Engineer: The target is a DUF6285 domain-containing protein from Dactylosporangium.

Target sequence: MTGETRPAHAAVPGPDDLLTAVVETLRDEILPQAGGRSRYLLKACVAALETVRRDLVAGPERAEVEAAVFAALEVQDEQALVSQIRAGLTPERFARVVAELDRRTDVELRVLGRG

Starting binder: MEEEEKEKALRRFLEIEASALENPGLSASQKSVVFIARNKLRKARENGASAEEIEALVNIYEEIFEELA

Predicted starting complex, target first:
């Protein structure tokens, strides 16, 4: 899942496995015992760590999708795309740019837990 | 007229989105603001928002994106 080049054997925990363990401990074992401000802060910490974990796990897919979007729009990077948008787009290309940027947005929302 | 005004507002959003994302100093958290805004605008369109409503959203997002810089 991580798309990272780590060894394939399951005995070596990766950063995503460690984050999962920390999140589960905070959410399932510590948070139920917390009240007041501590409970609020713990919920915020869990949410932040879950976002980091999703970002770590999704990294290779995000890069692949972004590269595919730029390739489909025939631009090398964000700056090249920005230049074309500022220069103006035909109606057909405008629709295509919107569709491809929506595709990237879907992946990014998944990292944020929105999707 | 209604669809033309919606497209005009969307072209404006595309330009402000592009300007915000062009900034190499944006953090992942700041970029997420842009992606969330894009999705909310897309959902408003899918739910039948008027051109006036879409333009109002774009005005709000333009202000928000200017603060990211």
């Amino acid at each position: 899942m991580t798309g990272e080049t780590r060894p394939a054997h399951a005995a070596v925990p990766g950063p995503d496995d460690l984050l999962t363990a920390v999140v589960e401990t905070l959410r399932d074992e510590i948070l139920p015992q917390a009240g007041g401000r501590s409970r609020y802060l713990l919920k915020a910490c869990v949410a932040a760590l879950e976002t980091v974990r999703r970002d770590l796990v999704a990294g290779p897919e995000r890069a692949e999708v972004e590269a595919a979007v730029f390739a489909a729009l025939e631009v090398q990077d964000e700056q090249a795309l920005v230049s074309q948008i500022r220069a103006g787009l035909t109606p057909e290309r405008f629709a295509r740019v919107v569709a491809e940027l929506d595709r990237r947005t879907d992946v990014e929302l998944r990292v944020l837990g929105r999707g | 007229m209604e669809e033309e005004e919606k497209e005009k507002a969307l072209r404006r959003f595309l330009e402000i989105e592009a300007s915000a994302l062009e900034n190499p100093g944006l953090s992942a958290s700041q970029k997420s603001v842009v992606f969330i805004a894009r999705n909310k605008l897309r959902k408003a369109r899918e739910n039948g928002a008027s051109a006036e409503e879409i333009e109002a959203l774009v005005n709000i997002y333009e202000e928000i994106f200017e603060e990211l810089a």

Analyst: All structures and binding effects here are predicted, and none is measured.

Engineer: The first trial makes the binder replacements Ile36Leu and Arg38Leu. What do the original residues touch, and what happens?

Analyst: Ile36 only grazes the target, while Arg38 rests on target Leu101 and Thr105 and forms a salt bridge with Asp102. Predicted binding is much weaker, with no reliable pose. Losing the charge pair is a plausible cause, though the replacements aren't separated.

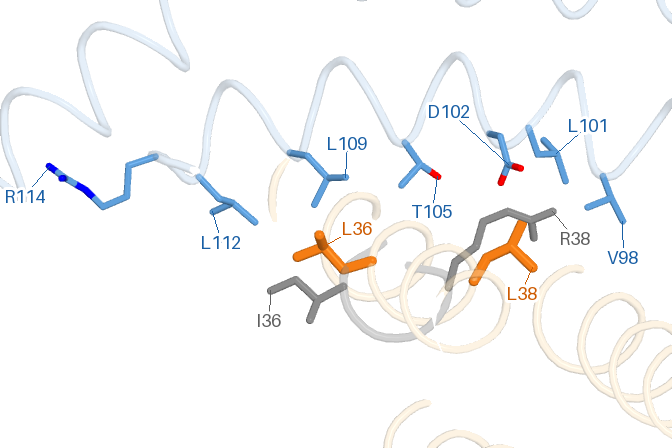
Arg38Leu and Ile36Leu near target Asp102 and Leu109, with old side chains gray, new ones orange and target residues blue. Here and below, any dashes link polar atoms that lie close in one sampled model; some don't hold up in repeat predictions, and the text doesn't count them.

Engineer: What about Arg38Phe with Arg42Leu?

Analyst: Arg38 pairs with target Asp102, and Arg42 touches that residue while pairing with Asp106. The modelled interface deteriorates sharply, leaving no dependable placement. Hydrophobic side chains probably leave this acidic patch without the partners it needs.

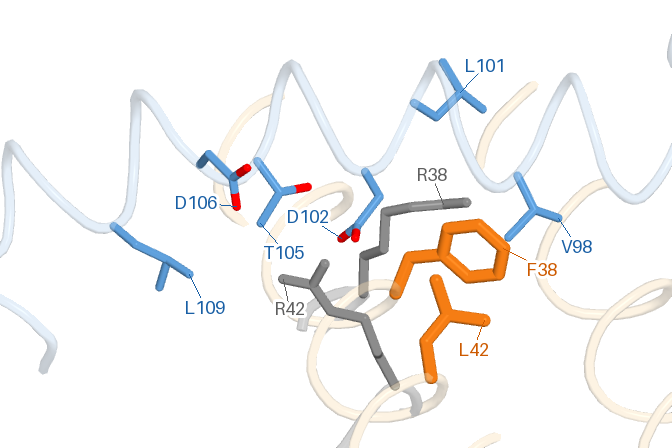
Arg38Phe and Arg42Leu beside target Asp102 and Asp106.

Engineer: And Leu14His with Leu21Ala, on the binder's first helix?

Analyst: Leu14 nestles against target Ile85, Phe94 and Val97, while Leu21 brushes Glu78 and Arg104. Predicted binding is far weaker, and no convincing complex emerges. Polar histidine likely suits that hydrophobic patch poorly, although shortening Leu21 may contribute.

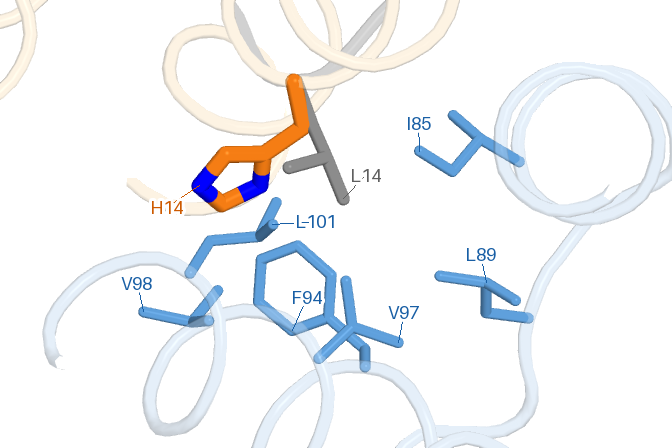
Leu14His, laid onto the earlier design's pose, among target Ile85, Phe94 and Val97.

Engineer: How do Arg11Tyr and Glu15Thr fare?

Analyst: Arg11 hydrogen-bonds to the backbone of target Leu89 and leans on Phe94. Glu15 lightly touches target Ile85 and Arg86. Predicted binding is weaker, even though Tyr11 adds a backbone hydrogen bond to Ile85 and packs more broadly. Removing the negative charge near Arg86 may outweigh those gains.

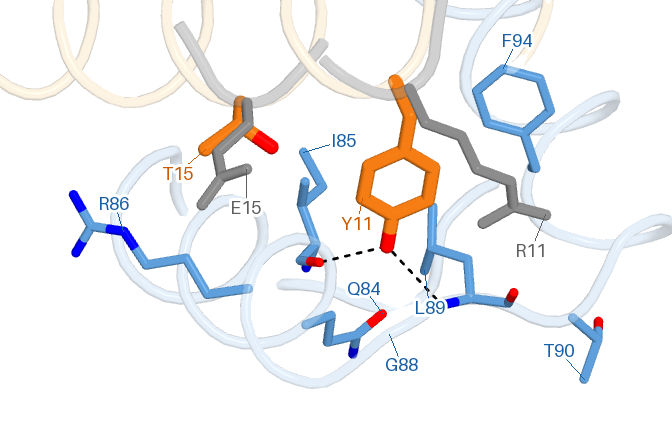
Arg11Tyr and Glu15Thr with target Ile85, Arg86, Leu89 and Phe94.

Engineer: What follows from Glu17Arg with Glu22Ala?

Analyst: Glu17 skims target Leu101, while Glu22 contacts Val82 and forms a salt bridge with Arg86. The modelled interface deteriorates. Ala22 meets target Glu78 and Gln79 instead. Arg17 hydrogen-bonds to target Thr105 and the Leu101 backbone but approaches positive Arg104, and binder Leu14 and Arg38 lose some packing. Repulsion and disturbed packing could both matter.

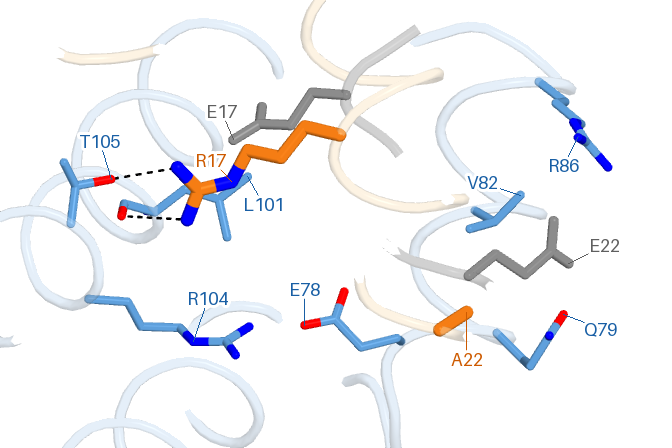
Glu22Ala and Glu17Arg near target Glu78, Arg86 and Arg104.

Engineer: Suppose Glu7Tyr accompanies Arg11Tyr.

Analyst: Both original residues lie against target Phe94, and Arg11 bonds to the Leu89 backbone. Predicted binding is stronger, so this replaces the starting design as the parent. Tyr7 covers target Pro91 and Phe94. Tyr11 contacts target Ile85, Leu89 and Phe94, hydrogen-bonding to the backbones of the first two. Aromatic rings plausibly suit this nonpolar surface, but neither replacement earns the credit alone.

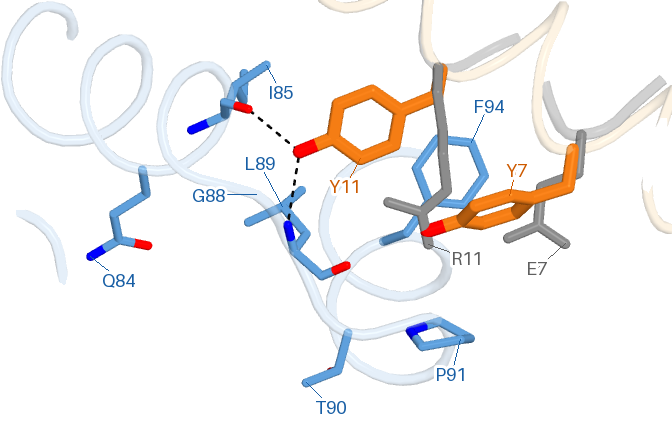
Arg11Tyr and Glu7Tyr around target Leu89, Pro91 and Phe94.

Engineer: What does Tyr11Arg with Arg45Leu do to that parent?

Analyst: Tyr11 has the packing and backbone bonds just described, while Arg45 scarcely reaches target Val98. The modelled interface deteriorates greatly, with no trustworthy pose. The tyrosine's contacts may be important, though the binder also loses a positive charge near the target's acidic patch.

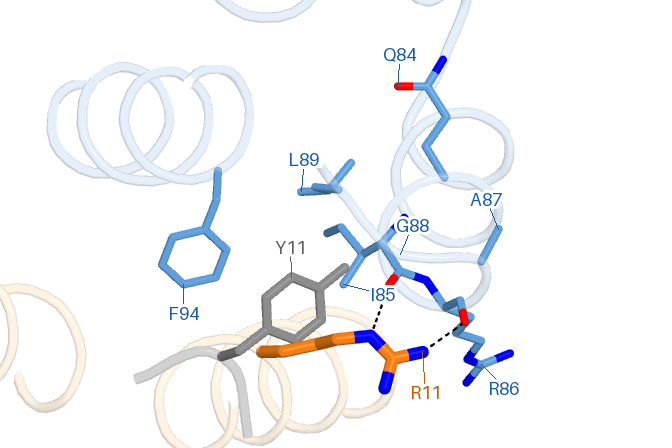
Tyr11Arg beside target Ile85, Leu89 and Phe94.

Engineer: How about Ala18Met with Glu22Ala?

Analyst: Both old residues touch target Val82, and Glu22 pairs with Arg86. The modelled interface improves, and both replacements carry forward. Met18 reaches target Glu78, Leu81, Ile85 and Leu101, while Ala22 touches Glu78. Binder Glu15 takes over the salt bridge to Arg86. Either the wider packing or the new pairing could explain the gain.

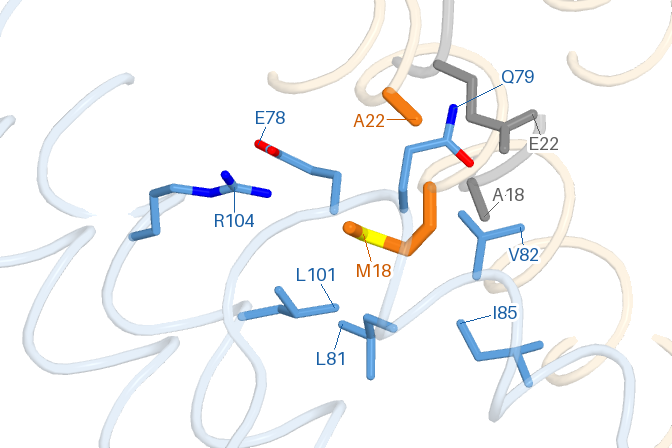
Ala18Met and Glu22Ala with target Glu78, Leu81, Val82 and Ile85.

Engineer: And Met18Ala together with Ala56Ser?

Analyst: Met18 holds those broad contacts, while Ala56, on the binder's third helix, has no steady target contact. Predicted binding is stronger, making this the parent. Ala18 returns to target Val82, and Ser56 stays off the interface. Methionine thus appears unnecessary, which points toward Glu22Ala in the previous gain. The contacts don't explain this further improvement.

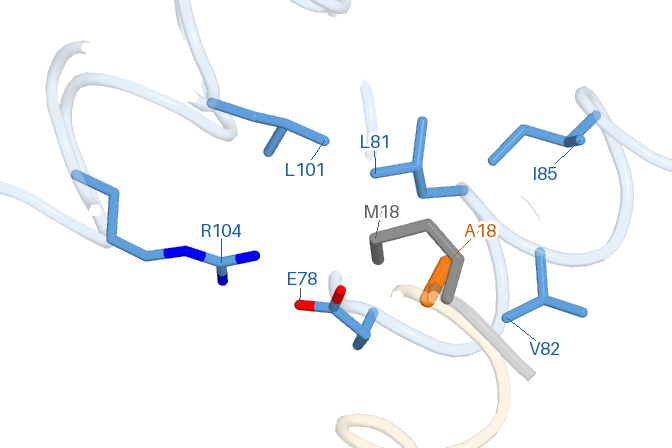
Met18Ala near target Leu81, Val82 and Ile85.

Engineer: What happens with Ala22Met and Arg38Met?

Analyst: Ala22 touches target Glu78 and Gln79. Arg38 contacts target Leu101 and Thr105, pairs with Asp102 and bonds to the Val98 backbone. Predicted binding is much weaker. Met38 keeps the packing but neither polar interaction, again suggesting that hydrophobic bulk cannot substitute for arginine. Met22 meets target Glu78 and Val82, and binder Glu15 loses Arg86, so the cause may be shared.

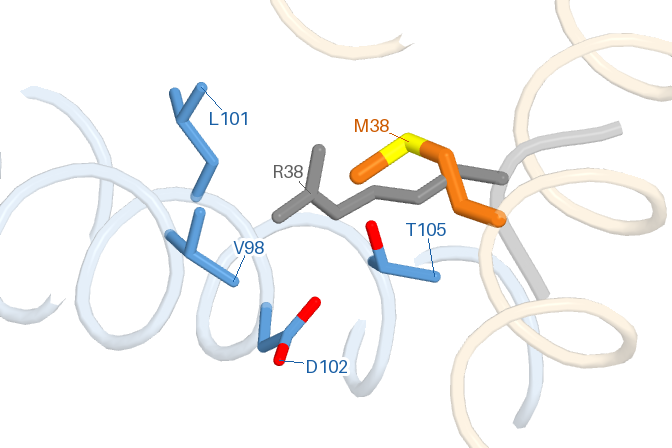
Arg38Met beside target Val98, Leu101, Asp102 and Thr105.

Engineer: How does Glu17Leu with Leu21Lys compare?

Analyst: Glu17 grazes target Leu101, and Leu21 rests on Glu78. The modelled interface deteriorates. Leu17 finds no steady partner, while Lys21 keeps Glu78 but sits near target Arg104. Like-charge repulsion may unsettle the fit, as binder Ala18 and Ser32 also lose packing.

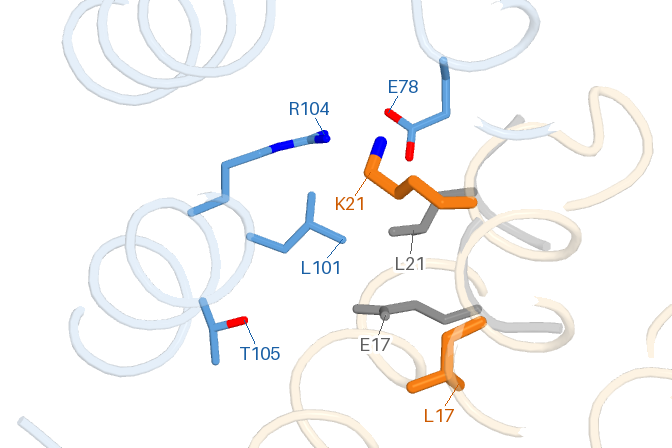
Leu21Lys and Glu17Leu near target Glu78, Leu101 and Arg104.

Engineer: And if Leu21Lys comes with Ser32Asp?

Analyst: In the parent, Leu21 meets target Glu78 and Ser32 meets Leu112. Predicted binding is far weaker. Lys21 again approaches target Arg104, Asp32 leaves Leu112 and only brushes Arg114, and binder Glu15 loses its salt bridge. Both new charges may be poorly placed.

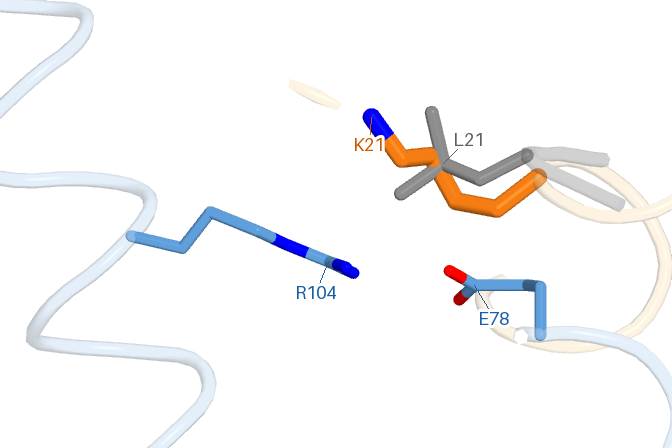
Leu21Lys with target Glu78 and Arg104.

Engineer: What about Leu21Lys with Phe35Ile?

Analyst: Leu21 contacts target Glu78, while Phe35 lies across Arg104 and Glu108. Predicted binding is essentially unchanged, and the parent stays. Lys21 remains near Arg104 but gains a salt bridge to Glu108, and Ile35 contacts target Glu108, Leu109 and Leu112. These additions may offset the repulsion.

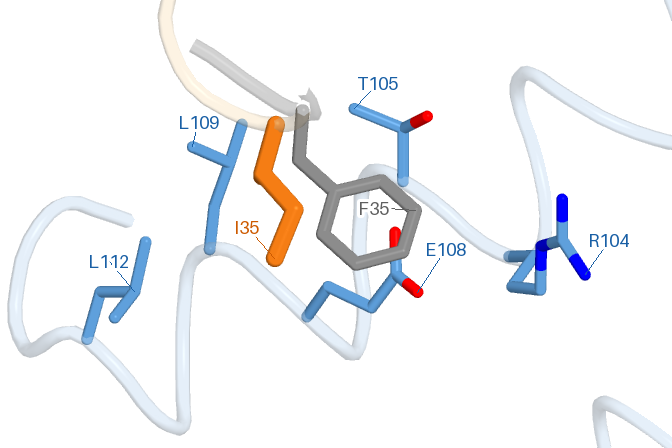
Phe35Ile among target Arg104, Glu108, Leu109 and Leu112.

Engineer: How do Ser32Asp and Phe35Ile fare together?

Analyst: Ser32 sits against target Leu112, and Phe35 against Arg104 and Glu108. The modelled interface deteriorates severely. Asp32 stays on Leu112, Ile35 trades Arg104 for target Leu109, and binder Glu15 loses its salt bridge. Placing a carboxylate by a leucine is probably costly, which fits both trials containing Asp32.

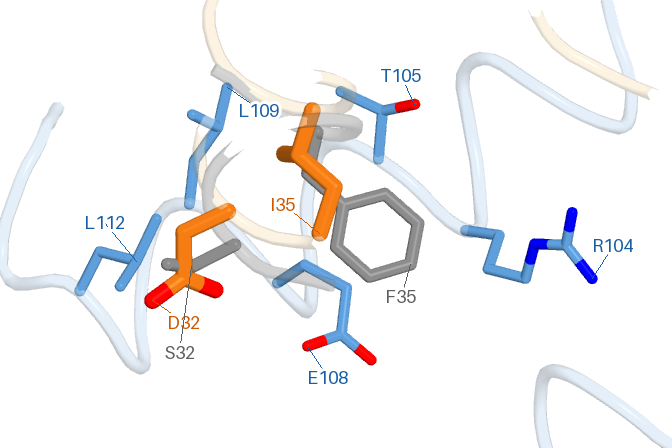
Phe35Ile and Ser32Asp near target Glu108, Leu109 and Leu112.

Engineer: What comes of Leu21Lys with Asn47Ala?

Analyst: Leu21 touches target Glu78, and Asn47 has no lasting target contact. Predicted binding is much weaker. Ala47 also stays clear of the target, while Lys21 nears target Arg104 without a compensating salt bridge. Binder Glu15 loses target Ile85 and Arg86, despite gains around binder Tyr7. The lysine is the likelier cause, though an effect of Ala47 on the fold remains possible.

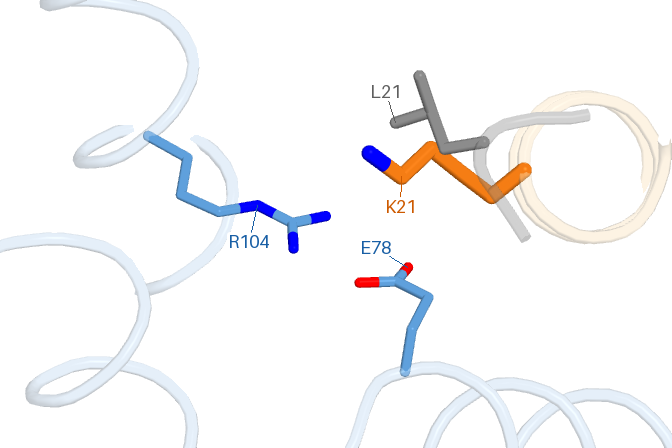
Leu21Lys beside target Glu78 and Arg104.

Engineer: And Phe35Ile with Glu52Ser?

Analyst: Phe35 covers target Arg104 and Glu108, while Glu52 makes no steady contact. The modelled interface deteriorates. Ser52 finds no target partner, and Ile35 meets target Glu108 and Leu109 but neither Arg104 nor Leu112. The smaller, branched side chain may replace the ring's packing incompletely.

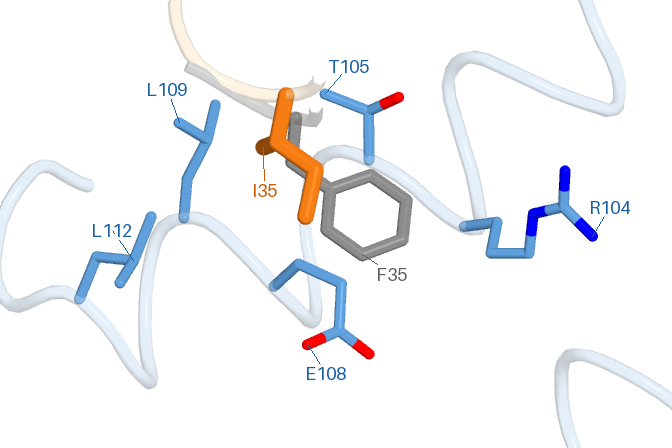
Phe35Ile with target Arg104, Glu108 and Leu109.

Engineer: Which design is best overall?

Analyst: The parent from the ninth trial, carrying Glu7Tyr, Arg11Tyr, Glu22Ala and Ala56Ser. Its predicted binding is much stronger than the starting design's, and its interface is modelled with confidence.

Final sequence: MEEEEKYKALYRFLEIEASALANPGLSASQKSVVFIARNKLRKARENGASAEEIESLVNIYEEIFEELA

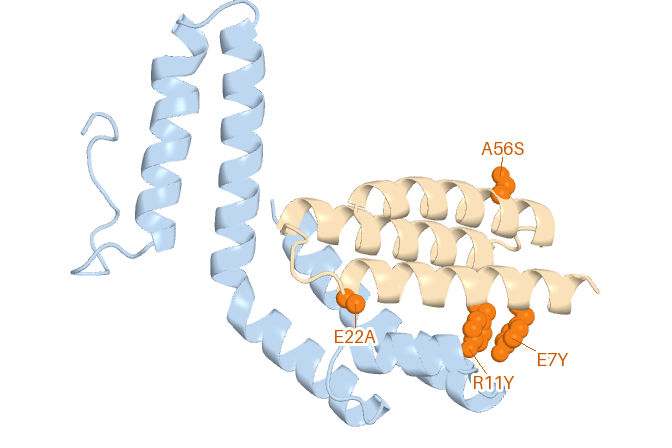
The whole final complex, with the target pale blue, the binder pale orange and side chains that differ from the start as orange spheres.

Engineer: What does this target want from a binder?

Analyst: Because replacements come in pairs, individual roles are inferred. On the binder's first helix, the predictions favor Tyr7, Tyr11 and hydrophobic Leu14 around target Phe94, with Tyr11 also bonding to the target backbone. They favor small alanines at 18 and 22, leucine at 21, and acidic Glu15 joining Ser19 at target Arg86. Several of the largest setbacks lose that salt bridge.

On the second helix, they favor positive Arg38 and Arg42 facing target Asp102 and Asp106, aromatic Phe35 across target Arg104 and Glu108, and small, neutral Ser32 by target Leu112.

They disfavor hydrophobic substitutes for those arginines, histidine at binder position 14, aspartate at 32, and uncompensated positive charge at 17 or 21 near target Arg104.